# Fitting an antibody to a glycine cleavage H protein

The surface this antibody Fv covers is largely acidic, with a hydrophobic patch where a short helix lies beside a loop and a strand. It belongs to the probable glycine cleavage system H protein of Natronomonas pharaonis. All structures and binding outcomes here are computed predictions, not laboratory measurements.

Target: MSFDVPADRRYLESHEWAQPDDDVVRVGITDFAQDELGDIVFVELPSVGDRIEHEAEFGVIESIKAVSDLYAPVSGEVVAVNDDLEDAPELVNDDPFGDGWLLEVEADGDDYESLLTADEYEAQIA

Starting design: VH: QVELVQSGAEVKKPGESLKISCKGSGYTFKNYHTGWVRQAPGKGLEWMGIINVLYLKTRYSPSFQGQVTISADKSISTAYLQWSSLKASDTAMYYCARAMSPIVPNAFDYWGQGTLVTVSS VL: DIALTQPASVSGSPGQSITISCTGTSSDVGRYMVVSWYQQHPGKAPKLMIYEDSERPSGVSNRFSGSKSGNTASLTISGLQAEDEADYYCSSLARSTQSLVFGGGTKLTVL

Backbone model:
């Protein structure tokens, strides 16, 4: 099976993506990750104002198969969370790179440049 | 080919420390969870805990929390199970196993050969 | 109470089909209780036979099938053979502790 891996963002080895947009970085999980997890039933996210740290857990994602930690691709202050996931966690399955986004952070370091490119990530999941 | 090779059998006395190992090969070790399972003589299987090797995050089964330490060294593709003070009730076969999925650690398809630990005074 | 309950033993004759049950306790054994099954022969490491309720790993005979209804998973072995004589364990996630559990195990005897 071939998974979508957009080239406009970078990836953590733990299957989270980071997409820069002006002053914020949007974070989600990949198409590969949502497929492996199966139906998402709950996402536990930090609050706006909380800080997350590169490669540290920031939340939890629950599916019919597992409860998995979410790891931060970049460090920074959380400035938005996707409130739609409270009532519609399946957005993570349906549109992992779009409406299934998890949170946005004001990144305060150079962590993005250390992340995997789309080609590098695609090689990891091949 | 995927393989998990465990350290050899141990004969110990109560109160002694012990660290046993599980070396993975034939795959990118850090990208998969590794689990530890206990089987006391004549008894069933018990999950002890799992480790996310990538970030060294460990989740213990409740009855083993605080009783053992699970750790890993990514640079040598090795997971560890460690006791600070062994009890006679720690006498068992110990298996390591690799999760089938790099993301979902709910099924384990490759297993080590087992390490027999005997604790007697 | 986080437990997976299996019968202590089951038996069958060569060529028959047998079923081993695995029943989760209520609400804490994961909302959807995806179940795996392992076979263990004496002195050997466990072998994964079924994952995600009904999927077979490569190399596992199609005589082994898994299903789940409600809180009960079932492993069915058709065309029973002498080498199927082993211990069988179900396993699943306990959501409240975010940890895996095994059932108590079932000894299959082929008569």
């Amino acid at each position: 099976m071939s998974f979508d891996v957009p080239a406009d963002r970078r990836y953590l080895e733990s299957h989270e993506w980071a997409q820069p947009d002006d002053d914020v970085v949007r974070v989600g999980i990949t198409d590969f990750a949502q497929d492996e997890l199966g139906d998402i039933v709950f996402v536990e996210l930090p609050s706006v104002g909380d800080r997350i740290e590169h490669e540290a857990e920031f939340g939890v994602i629950e599916s019919i198969k597992a409860v998995s930690d979410l790891y931060a691709p970049v460090s920074g202050e959380v400035v938005a969370v996707n409130d739609d996931l409270e009532d519609a966690p399946e957005l993570v399955n349906d549109d992992p790179f779009g409406d299934g986004w998890l949170l946005e952070v004001e990144a305060d370091g150079d962590d993005y440049e250390s992340l995997l490119t789309a080609d590098e990530y695609e090689a990891q999941i091949a | 080919q995927v393989e998990l090779v465990q350290s050899g059998a141990e004969v110990k006395k109560p109160g002694e420390s012990l660290k046993i190992s599980c070396k993975g090969s034939g795959y990118t070790f850090k990208n998969y969870h590794t689990g530890w399972v206990r089987q006391a003589p004549g008894k069933g299987l018990e999950w002890m805990g799992i480790i996310n090797v990538l970030y060294l995050k460990t989740r213990y089964s409740p009855s083993f929390q605080g009783q053992v330490t699970i750790s890993a060294d990514k640079s040598i593709s090795t997971a560890y199970l460690q006791w600070s003070s062994l009890k006679a009730s720690d006498t068992a076969m110990y298996y390591c196993a690799r999760a089938m999925s790099p993301i979902v650690p709910n099924a384990f398809d490759y297993w080590g050969q087992g390490t027999l630990v005997t604790v007697s005074s | 109470d986080i437990a997976l309950t299996q019968p202590a033993s089951v038996s069958g004759s060569p060529g028959q089909s047998i079923t081993i049950s695995c029943t989760g306790t209520s609400s804490d054994v994961g909302r959807y209780m995806v179940v795996s099954w392992y076979q263990q022969h004496p002195g050997k490491a466990p072998k994964l036979m079924i994952y995600e309720d009904s999927e077979r790993p490569s190399g596992v005979s199609n005589r082994f099938s898994g299903s789940k209804s409600g809180n009960t998973a079932s492993l069915t072995i058709s065309g029973l053979q002498a080498e199927d004589e082993a211990d069988y364990y179900c396993s699943s996630l306990a959501r409240s502790t975010q940890s895996l559990v095994f059932g108590g195990g079932t000894k299959l005897t082929v008569l």

Numbering is sequential along each chain. Binder residues carry the label VH or VL, and unlabelled residues are the target's. Each step makes one or more swaps in the parent, the best design so far, and is compared with it.

## Heavy-chain loops and CDR-L3

Q: In step 1, what does VH Y55L do in CDR-H2?

A: It ranks about the same, so the parent stays. Tyrosine lies against L12, S14, E55 and Y71 and hydrogen-bonds to S14, while leucine reaches only Y71. The ring's wider coverage appears dispensable.

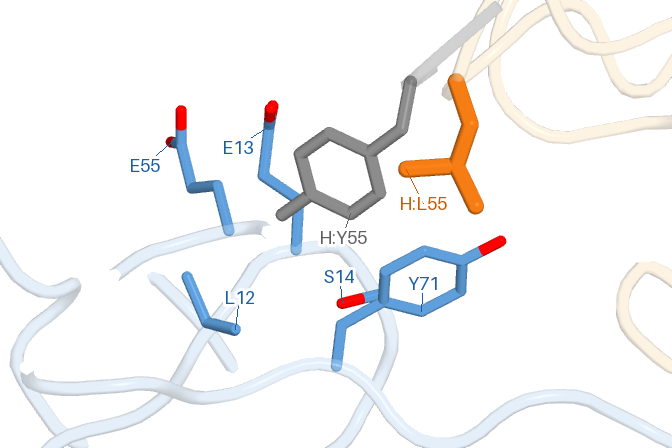
VH Y55L near S14, E55 and Y71, with the old side chain gray, the new one orange and target residues blue. Dashes in these pictures mark polar contacts in a single prediction; the text goes by what most predictions agree on, which may be fewer bonds.

Q: Step 2 shortens a CDR-H3 side chain with VH I103V. How does it fare?

A: It is predicted to bind better and becomes the parent. Valine touches the same residues as isoleucine: H15, F32, A33, E36 and L37. The contacts do not explain the gain, though the smaller side chain may fit against the helix more easily.

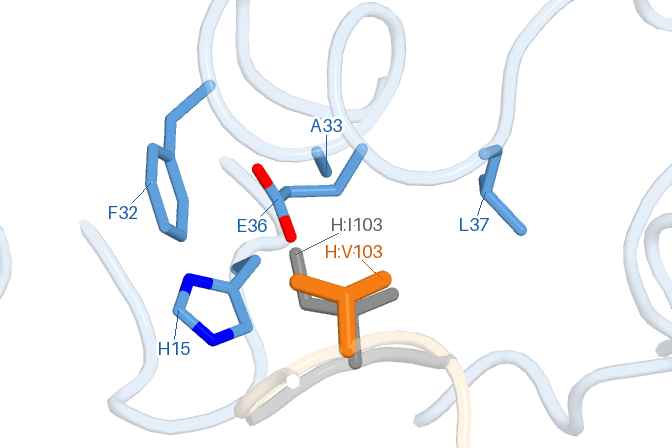
VH I103V among H15, F32, A33, E36 and L37.

Q: What about VL L93Y, in CDR-L3, for step 3?

A: The prediction is about level, and the swap is not kept. Tyrosine preserves leucine's contacts with A66 and V67 and adds a hydrogen bond to the V67 backbone, apparently with little net benefit.

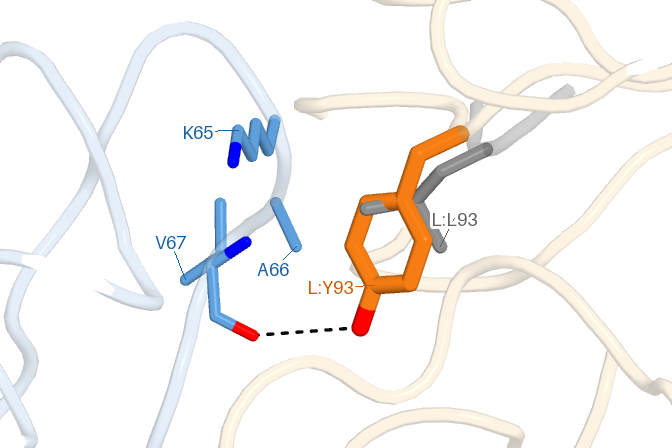
VL L93Y beside K65, A66 and V67.

Q: How does step 4, VH N31Y + VH P102Q + VL R95H, compare?

A: It comes out ahead in the prediction, and all three swaps enter the parent. In CDR-H1, VH N31 only grazes Q124, whereas tyrosine rests against Q124 and E13 and hydrogen-bonds to E13. VH Q102 trades proline's contact with F32 for hydrogen bonds to H15 and Q124.

VL H95 replaces arginine's salt bridge to E62 with a hydrogen bond and settles against I64, A66 and V67. Better polar pairing and packing may both contribute, but no single swap can take the credit.

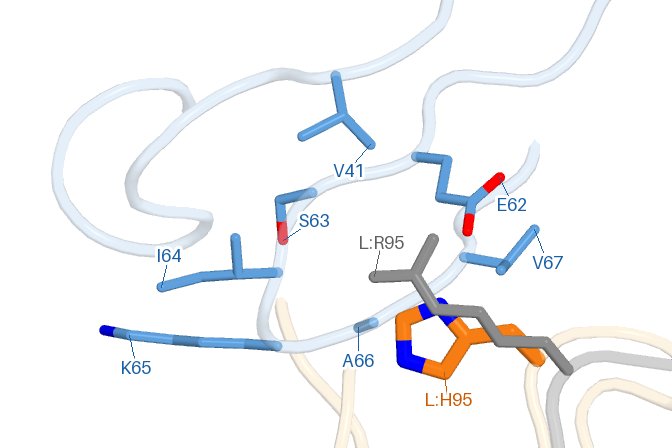
VL R95H beside E62, I64, A66 and V67.

## In and around CDR-H1, CDR-H2 and the rim

Q: Does VH T34I, in CDR-H1, matter in step 5?

A: The ranking hardly moves, and the parent stays. Neither threonine nor isoleucine makes lasting contact with the target.

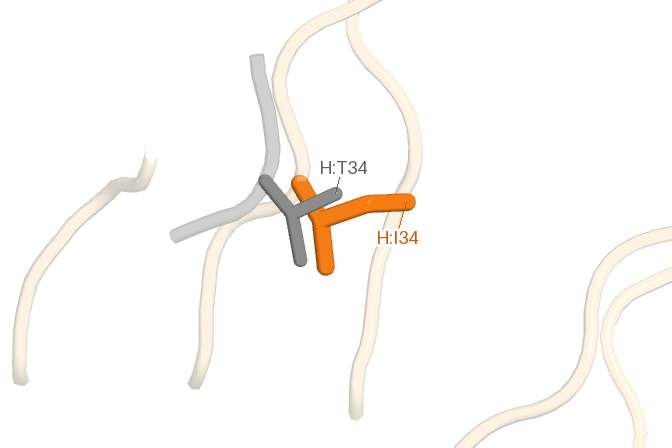
VH T34I, with no target residue near enough to draw.

Q: Step 6 combines VH Y55E + VL Y32I + VL H95F. What follows?

A: It roughly ties with the parent and is set aside. VH E55 keeps only the Y71 contact, and VL I32 loses tyrosine's hold on V41 and I64. VL F95 still touches E62 and V67, but its ring cannot form histidine's hydrogen bond. New contacts from VL M33 to K65 and A66 may compensate.

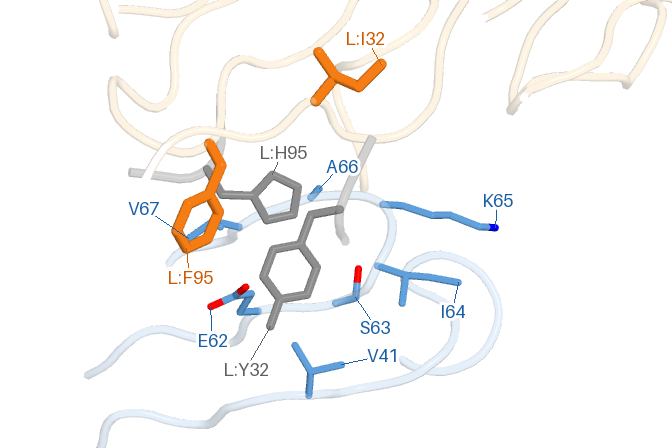
VL H95F + VL Y32I near V41, E62, I64 and V67.

Q: What does adding a positive charge to CDR-H2 with VH L54K do in step 7?

A: Predicted binding is essentially unchanged, so leucine stays. Leucine touches E13 and S14, while lysine forms salt bridges with E13 and E55. Exposed charge pairs often gain little over contact with water, which may apply here.

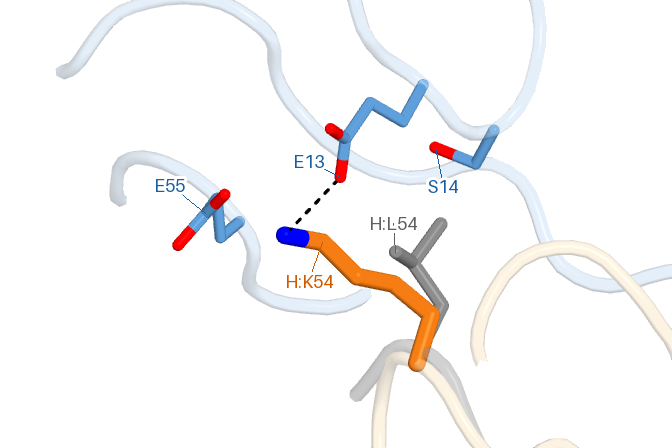
VH L54K near E13, S14 and E55.

Q: Where does VH Y31N + VH S101G + VL Q98R land in step 8?

A: It ranks alongside the parent, which stays. VH N31 loses E13, and VH G101 lacks the hydroxyl that bonds to E36. VL R98 keeps glutamine's contact with V67, adding a bond to its backbone and a salt bridge to D69. Gains and losses may cancel, or each may be small.

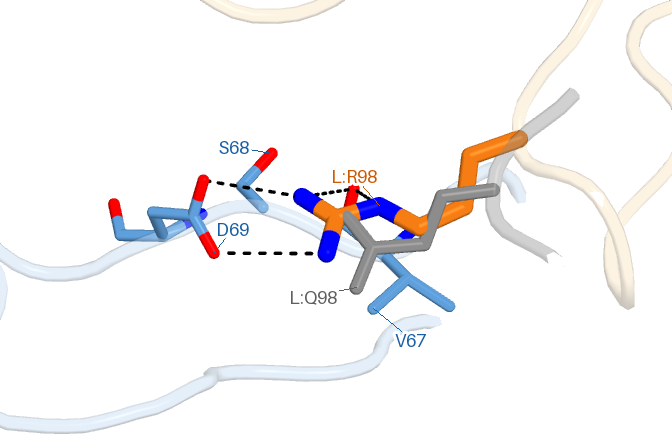
VL Q98R beside V67, S68 and D69.

Q: And step 9, VH K57Y + VH Q102T + VL Q98N?

A: It is expected to hurt slightly and is dropped. VH Y57 leans on Y71 in place of lysine's salt bridges to E57 and D69. The shorter VH T102 bonds to H15 but no longer to Q124, while VL N98 still touches V67. The lost polar contacts are a plausible cause, though the swaps cannot be separated.

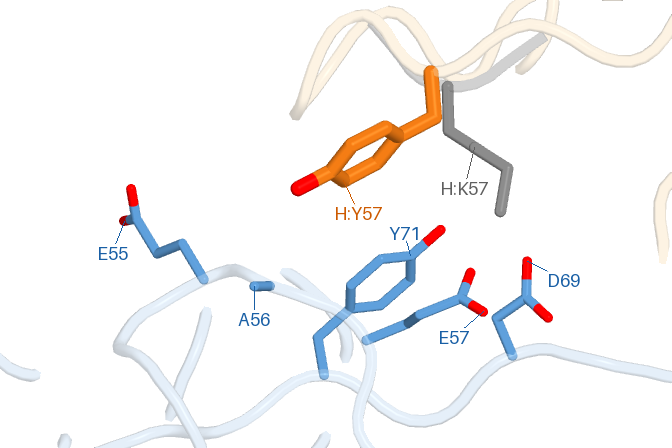
VH K57Y near E57, D69 and Y71.

## CDR-H3 and its neighbours

Q: What happens with VH Y55T + VH Q102H + VH V103M in step 10?

A: The design ranks worse, and the parent stays. VH T55 touches only Y71, and VH H102 moves onto F32, giving up the bonds to H15 and Q124. The longer VH M103 stays against the helix but loses F32 and a backbone bond to S68. Since VH position 55 tolerates other swaps, the CDR-H3 changes are the likelier cause.

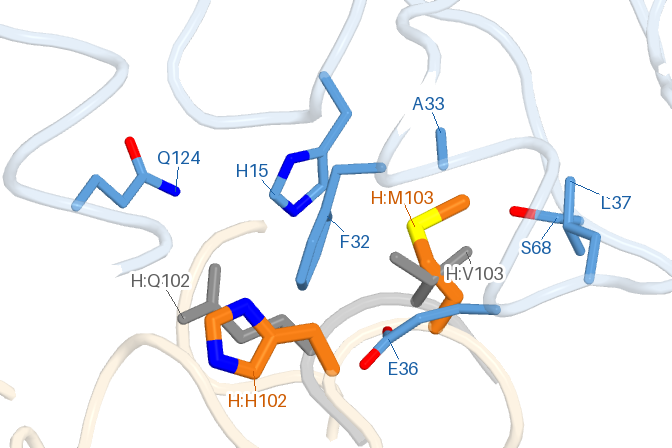
VH V103M + VH Q102H near H15, F32, E36, S68 and Q124.

Q: Step 11 makes VH Y31N alone. What does it show?

A: The prediction is about even, and tyrosine stays. Asparagine touches Q124 but gives up E13. This suggests that the gain in step 4 owes more to one or both of the other swaps.

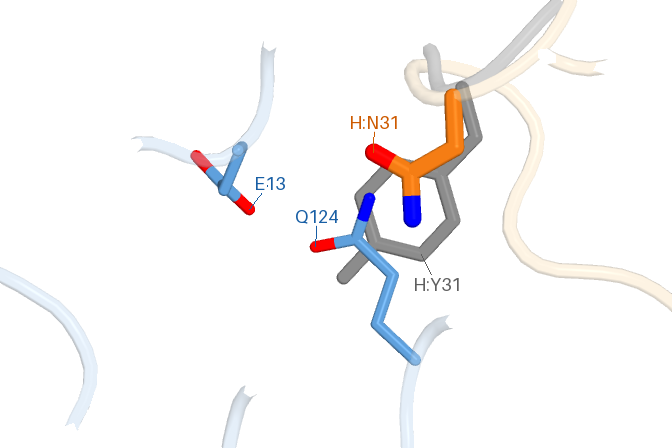
VH Y31N beside E13 and Q124.

Q: How does VH V104S, in CDR-H3, fare in step 12?

A: It comes out slightly behind in the prediction and is not kept. Valine nestles against L37 and A66, which serine only brushes. A small polar group probably covers this hydrophobic spot less well.

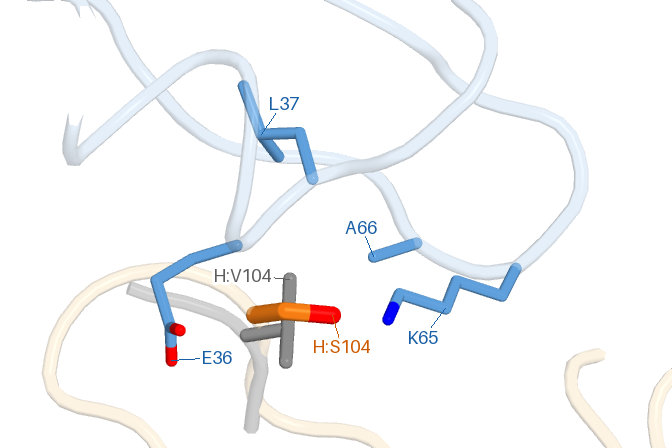
VH V104S near E36, L37, K65 and A66.

Q: What about VH V104W at the same position in step 13?

A: It is predicted to bind worse, so valine stays. Tryptophan touches L37, K65 and A66 and bonds to the E36 backbone, but VH V103 loses its backbone bond to S68 and VH R59 its salt bridge to D69. The bulky ring may displace its surroundings. Together with serine, it points to a preference for a modest hydrophobic side chain.

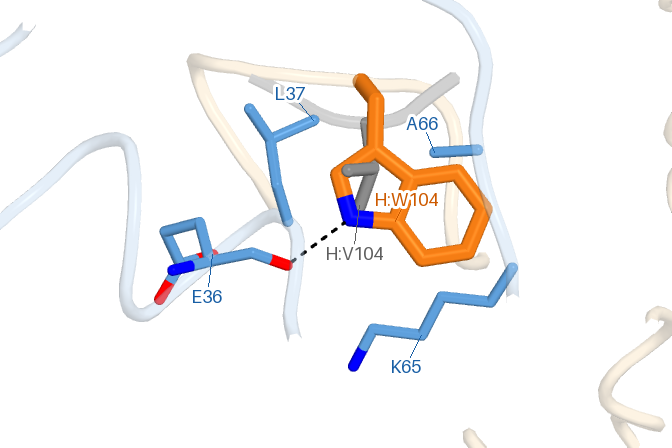
VH V104W near E36, L37, K65 and A66.

## The acidic rim and the strand around V67

Q: Step 14 brings VH Y31S + VH K57Y + VH R59K. What is the effect?

A: By the model, the design is less likely to bind, and it is dropped. VH S31 scarcely reaches Q124, VH Y57 again trades salt bridges for Y71, and VH K59 loses arginine's bridge to D69. Removing these CDR-H2 charge pairs together may be costly, though no swap is isolated.

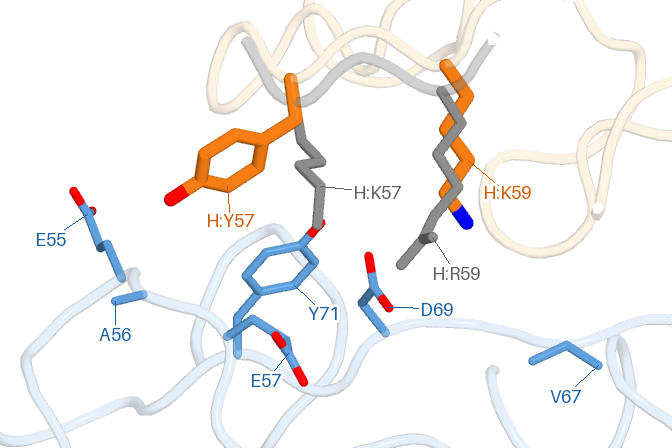
VH K57Y + VH R59K near E57, V67, D69 and Y71.

Q: What does VH K30N do in CDR-H1 in step 15?

A: It ranks much like the parent, which stays. Asparagine loses lysine's salt bridge to E13 and finds no stable partner. The bridges from VH K57 to E57 and D69 also vanish, so these pairs do not seem essential.

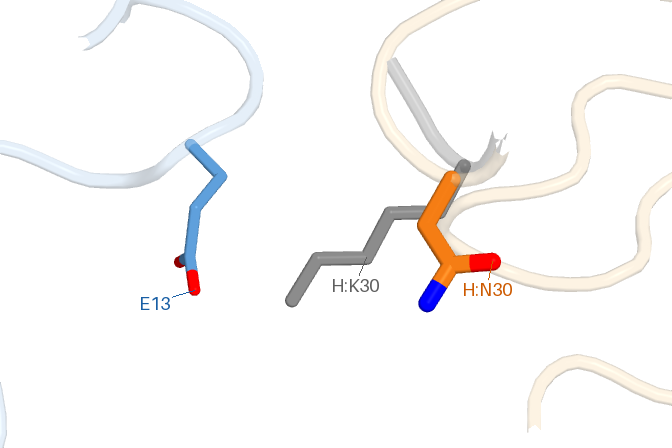
VH K30N near E13.

Q: How does VH N106D + VL L93Y + VL Q98R compare in step 16?

A: It is expected to help slightly and becomes the parent. In CDR-H3, VH D106 rests against K65 instead of bonding to its backbone. VL Y93 extends leucine's A66 contact to K65 and V67. Both it and VL R98 bond to the V67 backbone, and the arginine also pairs with D69.

Neither VL swap improves the ranking in its earlier setting, so the gain may come from the combination or from the aspartate near the positive K65.

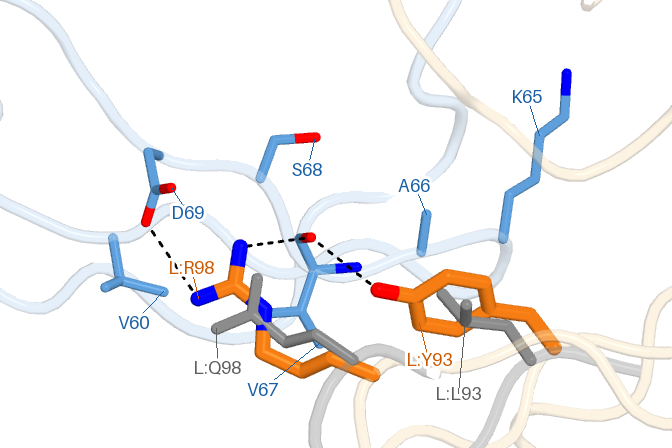
VL L93Y + VL Q98R along K65, A66, V67 and D69.

Q: What comes of VH Q102L + VH D106E + VL H95Y in step 17?

A: It ranks worse and is discarded. VH L102 touches F32, but its side chain cannot hydrogen-bond to H15 or Q124, and VH E106 slips away from K65. VL Y95 gains backbone bonds along S63 to A66 while losing the bond to E62. The added bonds apparently do not offset the losses.

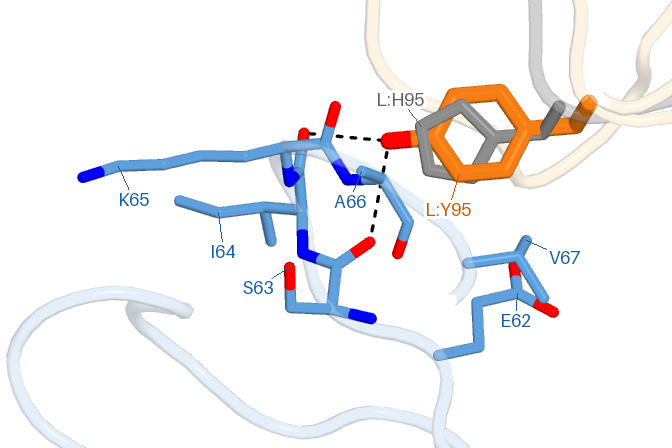
VL H95Y beside the stretch from E62 to V67.

Q: Does VH Y55R change the picture in step 18?

A: Predicted binding stays about the same, and tyrosine remains. Arginine keeps the S14 hydrogen bond and the Y71 contact, and forms a salt bridge with E55. This position again appears tolerant.

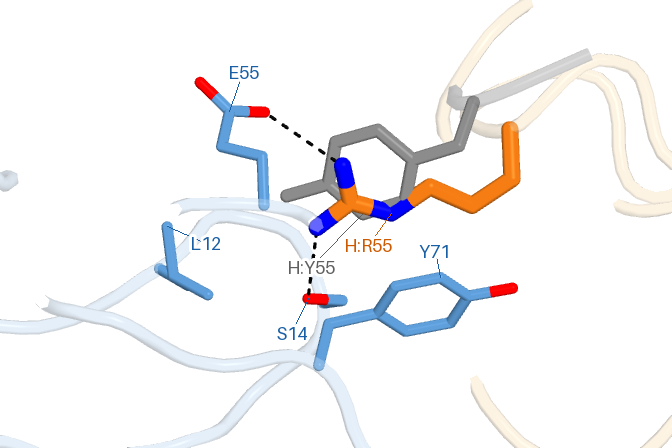
VH Y55R near S14, E55 and Y71.

## The whole interface

The best design is the parent from step 16, carrying VH N31Y + VH P102Q + VH I103V + VH N106D + VL L93Y + VL R95H + VL Q98R. It ranks far better than the start, and its interface is predicted with confidence.

Final design: VH: QVELVQSGAEVKKPGESLKISCKGSGYTFKYYHTGWVRQAPGKGLEWMGIINVLYLKTRYSPSFQGQVTISADKSISTAYLQWSSLKASDTAMYYCARAMSQVVPDAFDYWGQGTLVTVSS VL: DIALTQPASVSGSPGQSITISCTGTSSDVGRYMVVSWYQQHPGKAPKLMIYEDSERPSGVSNRFSGSKSGNTASLTISGLQAEDEADYYCSSYAHSTRSLVFGGGTKLTVL

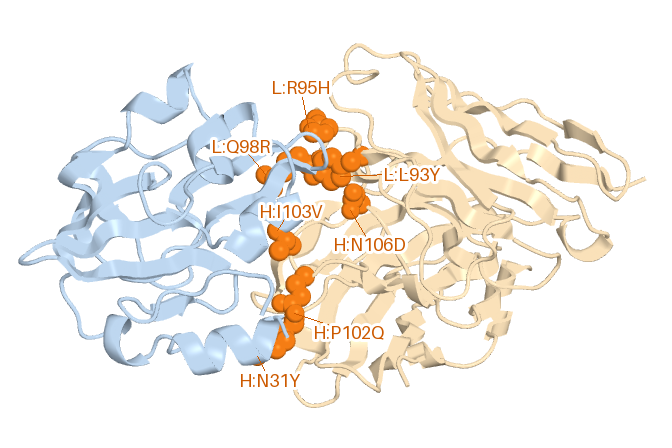
The final complex, with the target pale blue, the binder pale orange and side chains that differ from the start as orange spheres.

At the centre, the predictions favor compact hydrophobic side chains: VH V103 against H15 and the helix from F32 to L37, and VH V104 against L37 and A66. These preferences have the clearest support, since single swaps test them. Beside them, a polar side chain that reaches both H15 and Q124, as VH Q102 does, appears useful. Every design replacing that glutamine falls behind, though always with other swaps present.

Along E62 to D69, the favored design combines packing with hydrogen bonding through VL Y93, VL H95 and VL R98, with VH D106 against K65. These gains come only in groups. VH positions 30, 31, 54 and 55 each tolerate the single swaps tried.

The predictions argue against tryptophan at VH 104 and, more mildly, serine. With less certainty, they also discourage combinations that strip the positive charge from VH 57 at the acidic rim. Overall, they favor a well-sized CDR-H3 tip over simply adding hydrogen bonds or salt bridges around the edge.